The target is single-stranded DNA-binding protein from Chloroflexota: MSWNNDCRFIGNITHPPHFQRVGESRLPFLRLYLAVDDGREHTAYVRVVAYGDVALLTYPYLQAGSKIMVQARYRQRRRHDRNEKVHEFVADHIVFIDKIDWERGDAARARLQAAQEVSLAGGL

The starting binder is a nanobody, numbered sequentially along its chain: QVQLVESGGALVQPGGSLRLSCAASGFTSSTLIYRWYRQAPGKEREWVAGMMSTAIYASYEDSVKGRFTISRDDARNTVYLQMNSLKPEDTAVYYCNVDGSGSYWGQGTQVTVSS

The two are predicted to dock like this:
Amino acid sequence: MSWNNDCRFIGNITHPPHFQRVGESRLPFLRLYLAVDDGREHTAYVRVVAYGDVALLTYPYLQAGSKIMVQARYRQRRRHDRNEKVHEFVADHIVFIDKIDWERGDAARARLQAAQEVSLAGGL
Amino acid sequence: QVQLVESGGALVQPGGSLRLSCAASGFTSSTLIYRWYRQAPGKEREWVAGMMSTAIYASYEDSVKGRFTISRDDARNTVYLQMNSLKPEDTAVYYCNVDGSGSYWGQGTQVTVSS
Repeated sequence: MSWNNDCRFIGNITHPPHFQRVGESRLPFLRLYLAVDDGREHTAYVRVVAYGDVALLTYPYLQAGSKIMVQARYRQRRRHDRNEKVHEFVADHIVFIDKIDWERGDAARARLQAAQEVSLAGGL
Repeated sequence: QVQLVESGGALVQPGGSLRLSCAASGFTSSTLIYRWYRQAPGKEREWVAGMMSTAIYASYEDSVKGRFTISRDDARNTVYLQMNSLKPEDTAVYYCNVDGSGSYWGQGTQVTVSS
């Protein structure tokens, strides 16, 4: 994380988290939308993405309504199919502020691990 | 190379206390999930407590709530289980599990609660 691009938000997840594996490396990818109070009776909605272990290890324990803090870097990217910029924050850390539902999360994590193992075995 | 080193298991009297340690080395992830499990003779392994390195709250199996506390030292990647008010039904082999880029288990440490 660079000193000139360091953002921190506390907010509630608004939509069910999205998880997928991207590219030939099958890099874990997580996308969240957070509702963040801006301190003037307004709510800002921010797009947060995460990669790798941050994505893989937090996703099973996240749900809509979860209150989290993210430490992130801001980025813009252009959508391939449109002349539009997307504003998003790449999370380096996701901190759970609310209590975690471990039973639900462990079951979801087990399902992700089983799916990865089948994929790595080459679809026998 | 990832290694887990468990310690602290002992024989104690009912009502006593123990602190278990699980030192994890070789992990490169800044996000880790720590769990304690236990297995009594002739029983299935059961989850006892869990903590994410980036979470404020830990979670506990109902029969140990208020008696056991999981904690961590993030600088050393070490997790602890403080066990108070120990009962004979807490007798088991206790296992540390740590998830990062993979899932790793210790060899277990024996806790025996008996007069």

All structures and binding outcomes here are computational predictions, and none comes from an experiment.

Arg35Tyr, in the binder's CDR1, is predicted to bind far more weakly than the starting sequence. Arg35 forms a salt bridge with target Asp106, hydrogen-bonds to target Tyr61 and lies against target Trp102. The mutant cannot be placed reliably, perhaps because a neutral ring cannot replace that charge pairing.

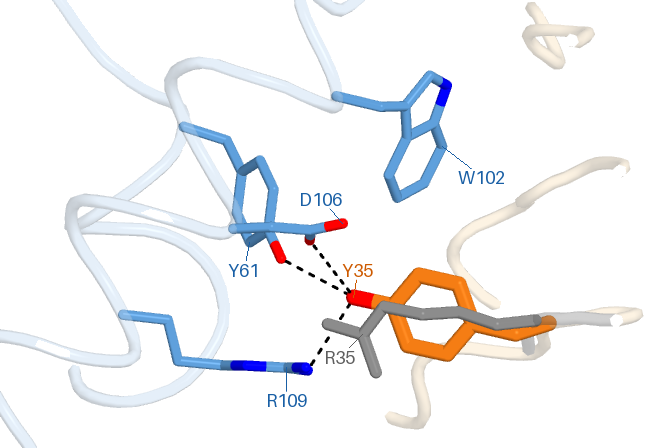
Arg35Tyr is shown with the old side chain in gray, the new one in orange, and target Tyr61, Trp102, Asp106 and Arg109 in blue. Each close-up shows one of several predicted models, with close polar atoms joined by dashes; the discussion ignores those that don't recur across predictions.

Thr54Arg, in CDR2, leaves predicted binding about the same. Thr54 lies along a target strand, hydrogen-bonding to the backbone of its Ile94 and Phe96. Arginine instead rests on and hydrogen-bonds to target His93, apparently an even trade. Only improvements are carried forward, so the parent sequence stays.

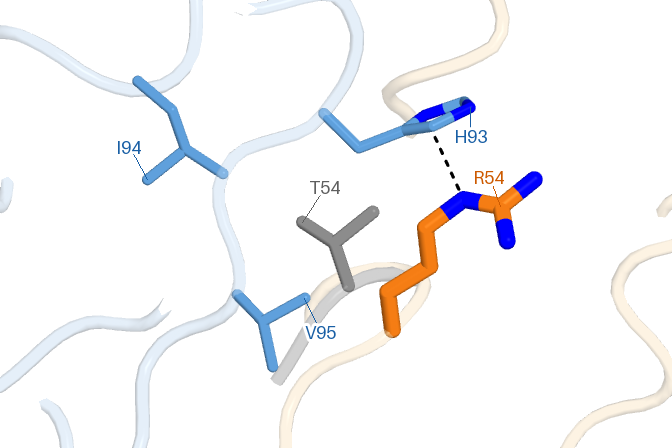
Thr54Arg is shown with target His93, Ile94 and Val95.

Tyr57Leu + Ser59Thr + Gly100Arg is much less likely to bind, by the model. In the parent sequence, Tyr57 covers target Ile97, Asp98 and Lys99, Ser59 hydrogen-bonds to target Trp102, and Gly100 hardly reaches the target. With no dependable structure for the mutant, the damage cannot be traced to any one mutation.

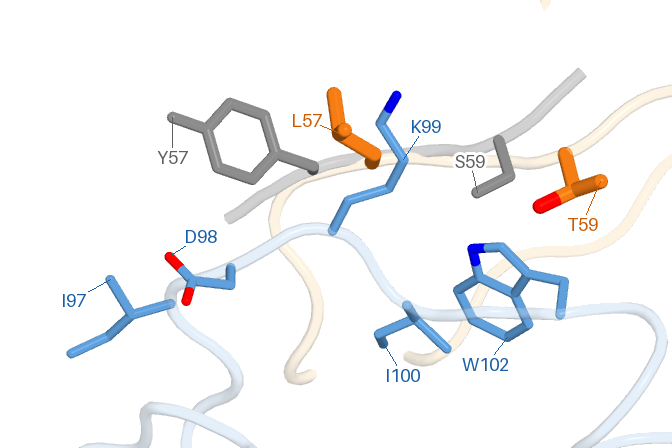
Tyr57Leu and Ser59Thr are shown with target Ile97 to Ile100 and Trp102.

With Ala55Leu, predicted binding is far weaker. The small alanine just brushes target Phe96 and Ile100. Leucine might seem suited to these hydrophobic neighbors, but the model finds no convincing fit, so its branched side chain may be the wrong shape for the space.

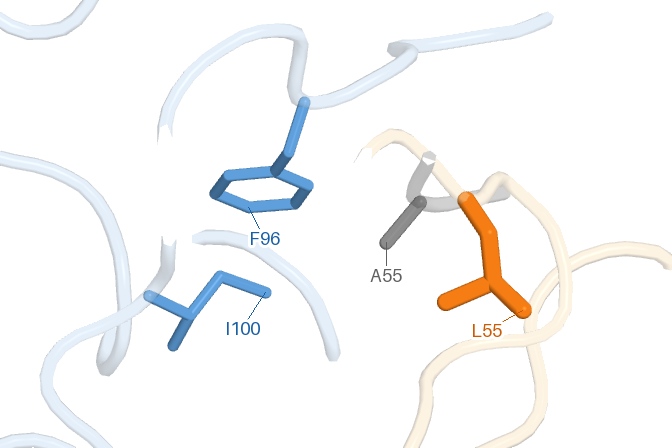
Ala55Leu is overlaid on the parent pose beside target Phe96 and Ile100.

Gly50Ser is predicted to bind more tightly and becomes the parent sequence. Serine packs against target Trp102, which glycine scarcely reached, and binder Met52 now meets the same ring. Better coverage of this tryptophan seems to outweigh the loss of hydrogen bonds from binder Arg35 and Ser59.

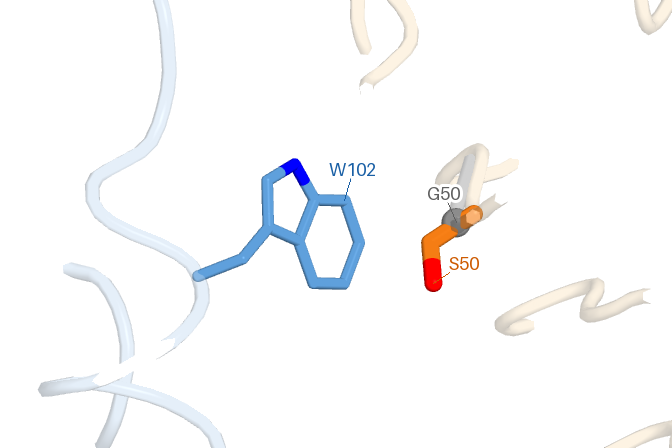
Gly50Ser is shown with target Trp102.

Ile56Trp makes no real difference to predicted binding and is not kept. Either residue pairs its backbone with target Phe96 and leans on target Ile97, so the larger ring finds no additional partner.

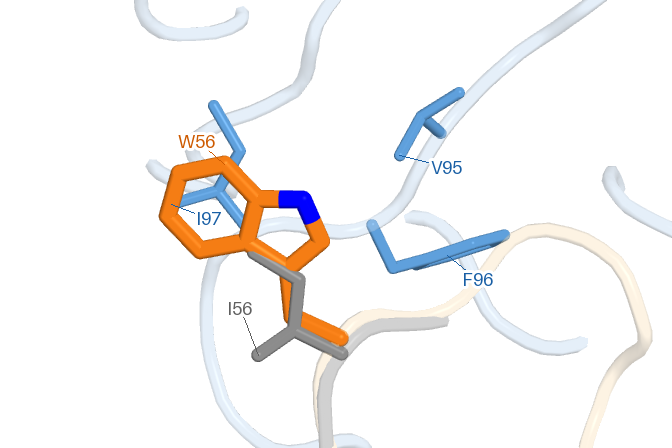
Ile56Trp is shown with target Val95, Phe96 and Ile97.

By the model, Ser50Arg + Ala55Tyr + Asp99Phe is less likely to bind. Arg50 gains a salt bridge to target Asp106, and Tyr55 spreads over target Phe96, Lys99, Ile100 and Trp102. However, binder Arg35 loses its own bridge to that aspartate, Phe99 cannot keep the bridge to target Arg109, and binder Ile33 leaves target Tyr61 and Trp102. The new contacts apparently fail to repay these losses.

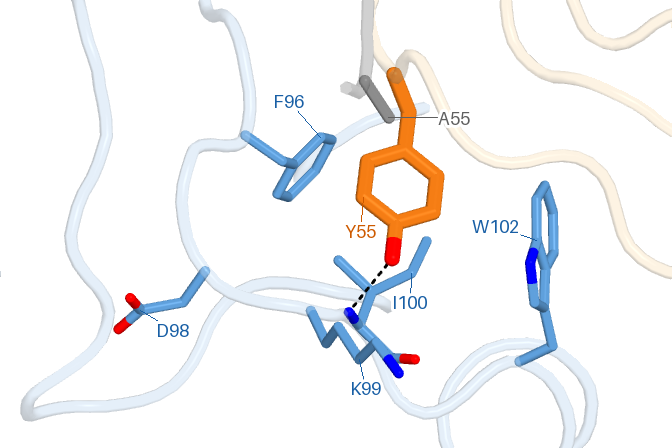
Ala55Tyr is shown with target Phe96, Asp98, Lys99, Ile100 and Trp102.

Thr54Val is predicted to bind more weakly. Valine has nearly the shape of threonine and keeps the backbone pairing with target Phe96, but it lacks the hydroxyl that bonds to the backbone of target Ile94. That missing bond is the likely cost.

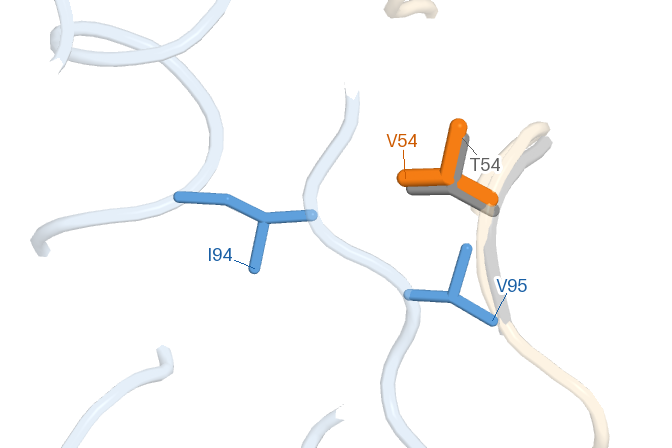
Thr54Val is shown with target Ile94 and Val95.

Thr54Asn is expected to bind about as well as the parent sequence, which stays. Asparagine preserves the hydrogen bonds to target Ile94 and Phe96, supporting the idea that a polar group is useful beside this strand.

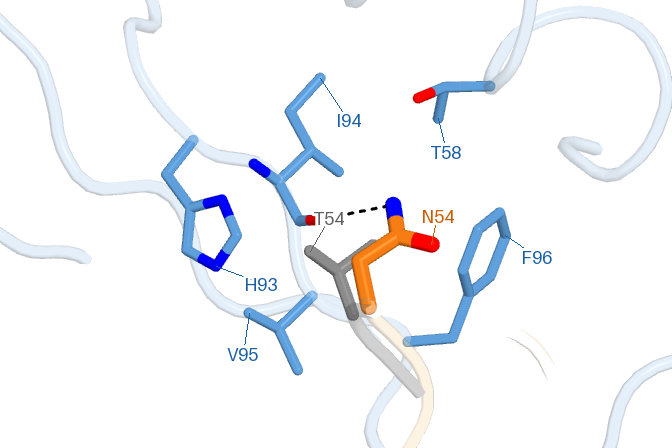
Thr54Asn is shown with target Thr58 and His93 to Phe96.

Ile56Trp + Tyr57Asn + Gly100Ser is predicted to bind far more tightly and becomes the parent sequence. Trp56 gives up the backbone pairing with target Phe96, bonds to the backbone of target Ile97 and lies against target Lys99. Where Tyr57 only packed, Asn57 hydrogen-bonds to the backbone of target Ile100 and, through its own backbone, to target Trp102. Ser100 makes only glancing contact, while binder Ser30 gains bonds to target Asp92 and His93.

CDR2 now seems better matched to the polar backbone of the target loop. Since Ile56Trp alone was neutral, the gain appears to need at least one of the other mutations.

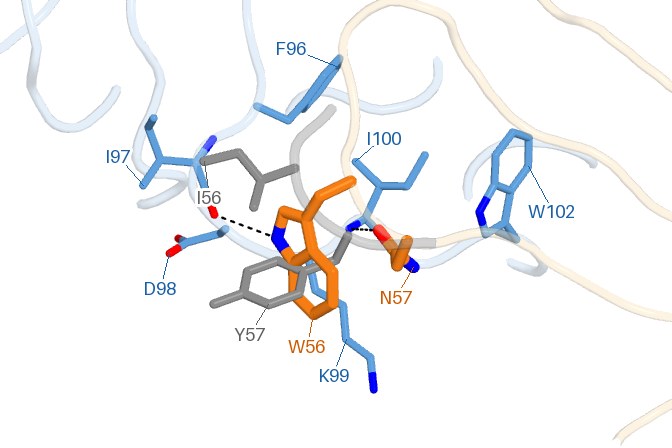
Tyr57Asn and Ile56Trp are shown with target Phe96 to Ile100 and Trp102.

Thr54Met weakens predicted binding. Methionine lies against target His93 and Val95 but drops the hydrogen bond to target Ile94, and binder Ser30 loses its bond to target Asp92. Nonpolar contact again seems a poor substitute for the hydroxyl in this setting.

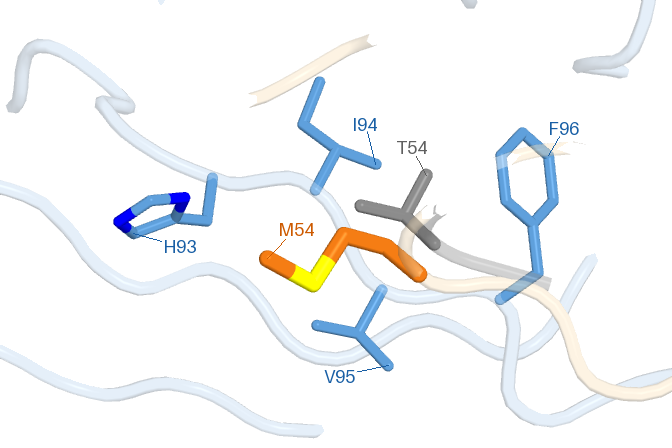
Thr54Met is shown with target His93 to Phe96.

Ser29Asn + Leu32Ile + Asn57Ser is far less likely to bind, by the model. Asn29 adds a hydrogen bond to target Asp53, and position 32 has little contact before or after. Ser57 loses the bonds to target Ile100 and Trp102, and neighboring Trp56 also lets go of the target loop. Serine may be too short to hold this arrangement, though it is not tested alone.

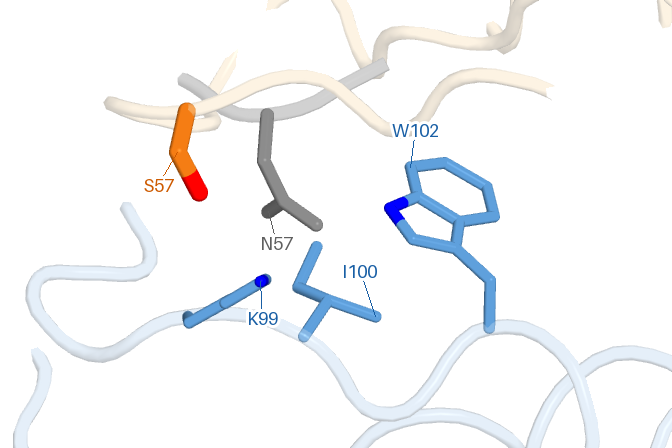
Asn57Ser is shown with target Lys99, Ile100 and Trp102.

Met52His gives tighter predicted binding and is carried forward. Histidine keeps methionine's contacts with target Tyr61, Phe96 and Trp102 and adds a hydrogen bond to the backbone of target Leu57. A flat ring with a polar nitrogen plausibly suits an aromatic patch with a backbone group at its edge. The gain comes even though binder Ser30 loses its hydrogen bonds.

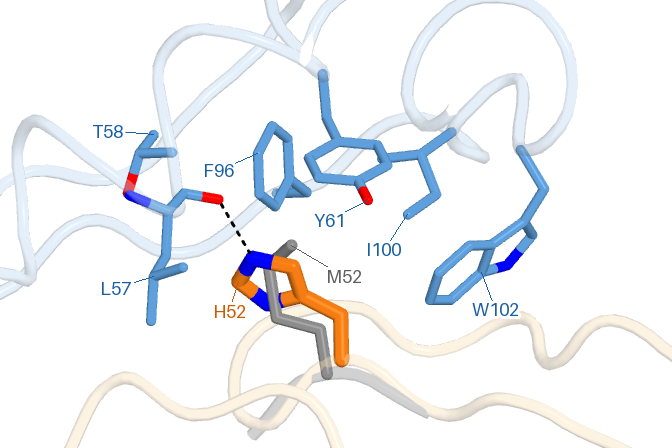
Met52His is shown with target Leu57, Thr58, Tyr61, Phe96, Ile100 and Trp102.

Thr54Val, made in this new parent sequence, leaves predicted binding essentially unchanged and is not kept. The bond to target Ile94 disappears as before, but valine now contacts target Phe96 as well as Val95, and binder His52 gains contact with target Leu57 and Ile100. This packing may compensate, so the cost of a mutation can depend on its neighbors.

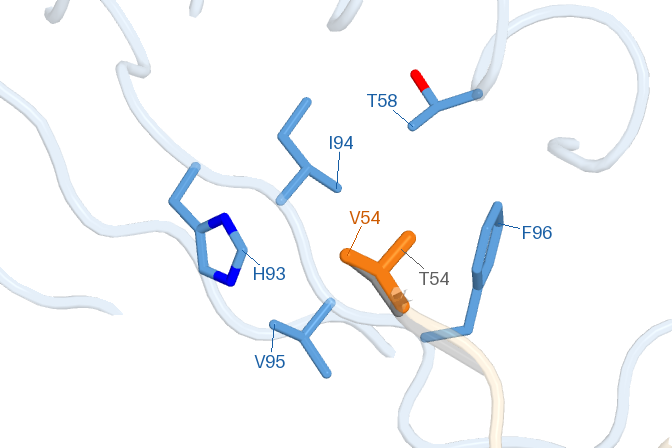
Thr54Val is shown with target Thr58 and His93 to Phe96.

Arg35Ser + Ser50Asn + Asp99Thr is predicted to bind more weakly. Ser35 and Thr99 give up the salt bridges to target Asp106 and Arg109, respectively. Asn50 stays on target Trp102 and hydrogen-bonds to the aspartate, but a neutral amide probably cannot replace complementary charges along this helix.

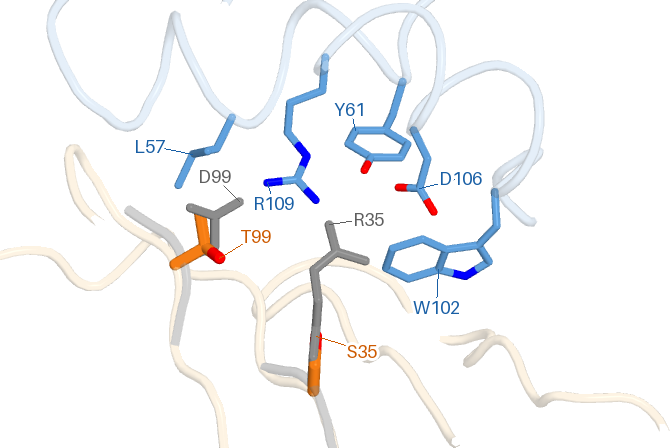
Asp99Thr and Arg35Ser are shown with target Leu57, Tyr61, Trp102, Asp106 and Arg109.

For Asn57Gln + Asp99Phe + Ser101Thr, the model makes binding much less likely. The mutant has no reliable placement, so only the old contacts offer clues. Phenylalanine removes the charge facing target Arg109, and the longer glutamine may misalign the bond to target Ile100. Binder Ser101 bonds to target Asp53 through its backbone, leaving threonine's effect unclear.

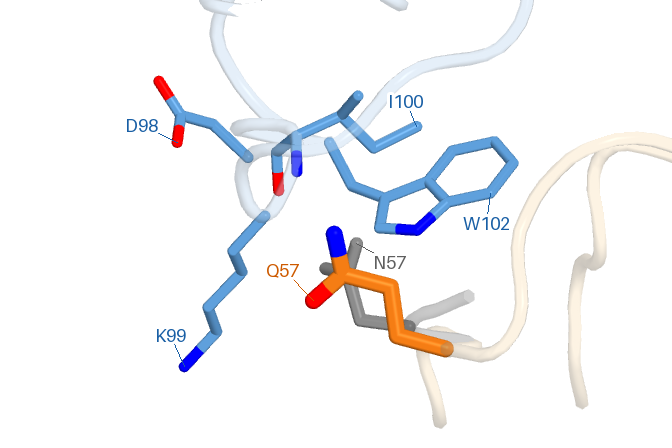
Asn57Gln is overlaid on the parent pose beside target Asp98, Lys99, Ile100 and Trp102.

Leu32Arg is about as likely to bind as the parent sequence, by the model, and is set aside. Both side chains only graze target Leu57, and the added charge finds no partner on the target.

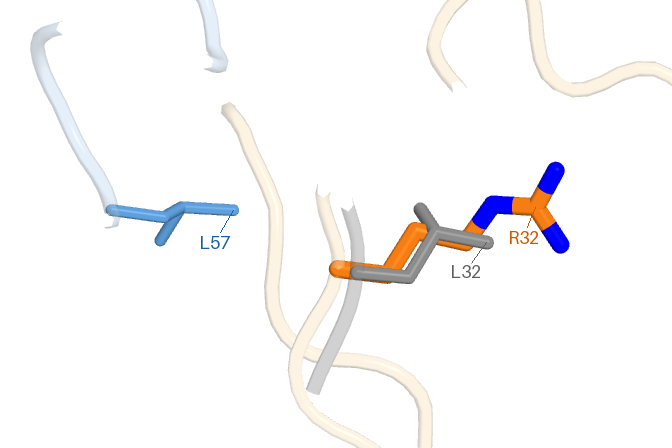
Leu32Arg is shown with target Leu57.

Ser30Glu + Thr31Asp + Asn57Trp is predicted to bind far more weakly. Thr31 ordinarily sits against target Asp53, Val54 and Leu57, so new acidic side chains here may be repelled by the aspartate. Tryptophan at binder position 57 also replaces the compact amide that engages the target loop. Neither explanation can be checked, because the modelled complex is too uncertain.

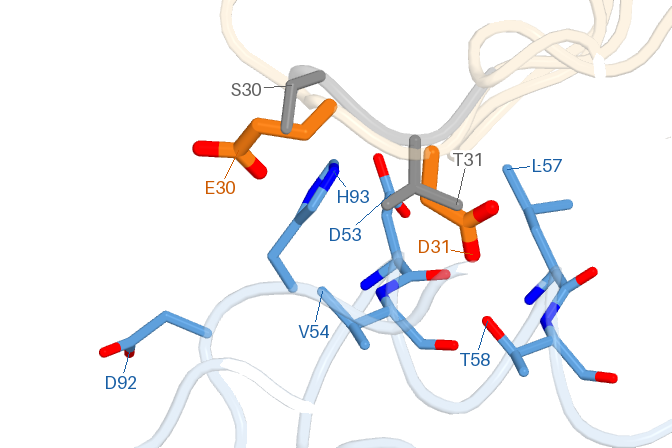
Thr31Asp and Ser30Glu are overlaid on the parent pose beside target Asp53, Val54, Leu57, Thr58, Asp92 and His93.

Thr54Tyr has little effect on predicted binding, and threonine stays. Tyrosine keeps the backbone pairing with target Phe96 and exchanges the hydrogen bond to target Ile94 for one to target His93. There seems to be room for a large side chain, but no benefit from it.

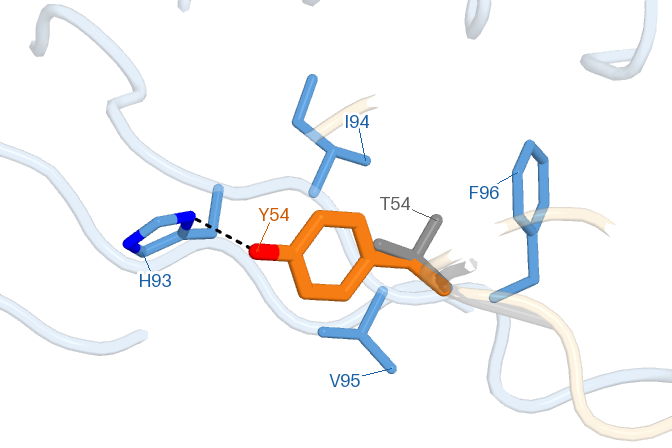
Thr54Tyr is shown with target His93 to Phe96.

The best design overall carries Gly50Ser + Met52His + Ile56Trp + Tyr57Asn + Gly100Ser. It is predicted to bind far more tightly than the starting nanobody, with a confidently modelled interface.

Its sequence is: QVQLVESGGALVQPGGSLRLSCAASGFTSSTLIYRWYRQAPGKEREWVASMHSTAWNASYEDSVKGRFTISRDDARNTVYLQMNSLKPEDTAVYYCNVDSSGSYWGQGTQVTVSS

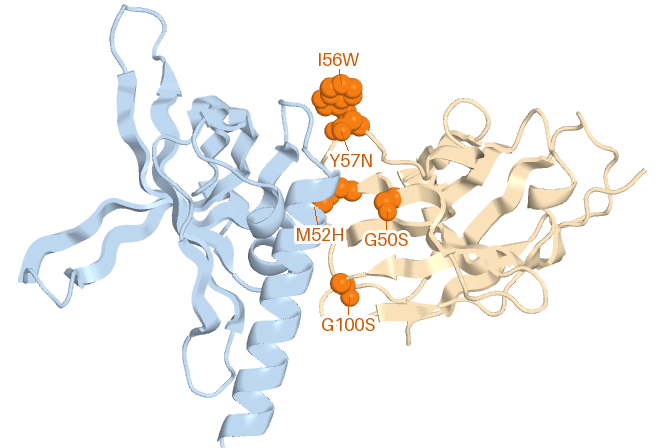
The final complex is shown with the target in pale blue, the binder in pale orange and the mutated side chains as orange spheres.

The predictions favor a binder whose CDR2 covers the aromatic patch of target Tyr61, Phe96 and Trp102 while hydrogen-bonding to nearby backbone. The clearest choices, each tested alone, are a small serine at binder position 50 and the polar ring of histidine at 52. Binder Trp56 and Asn57 hold the target loop from Ile97 to Ile100, though their benefit is seen only together with Ser100. Binder position 54 accepts hydrogen-bonding side chains of many sizes, whereas nonpolar ones are neutral at best.

Around this center, the favored binder keeps Thr31 and Ile33 for packing, a positive Arg35 opposite target Asp106 and a negative Asp99 opposite target Arg109. The predictions argue against leucine at binder position 55. With less certainty, because these mutations came in groups, they also argue against replacing Asn57, removing the salt bridges or placing acidic side chains near target Asp53.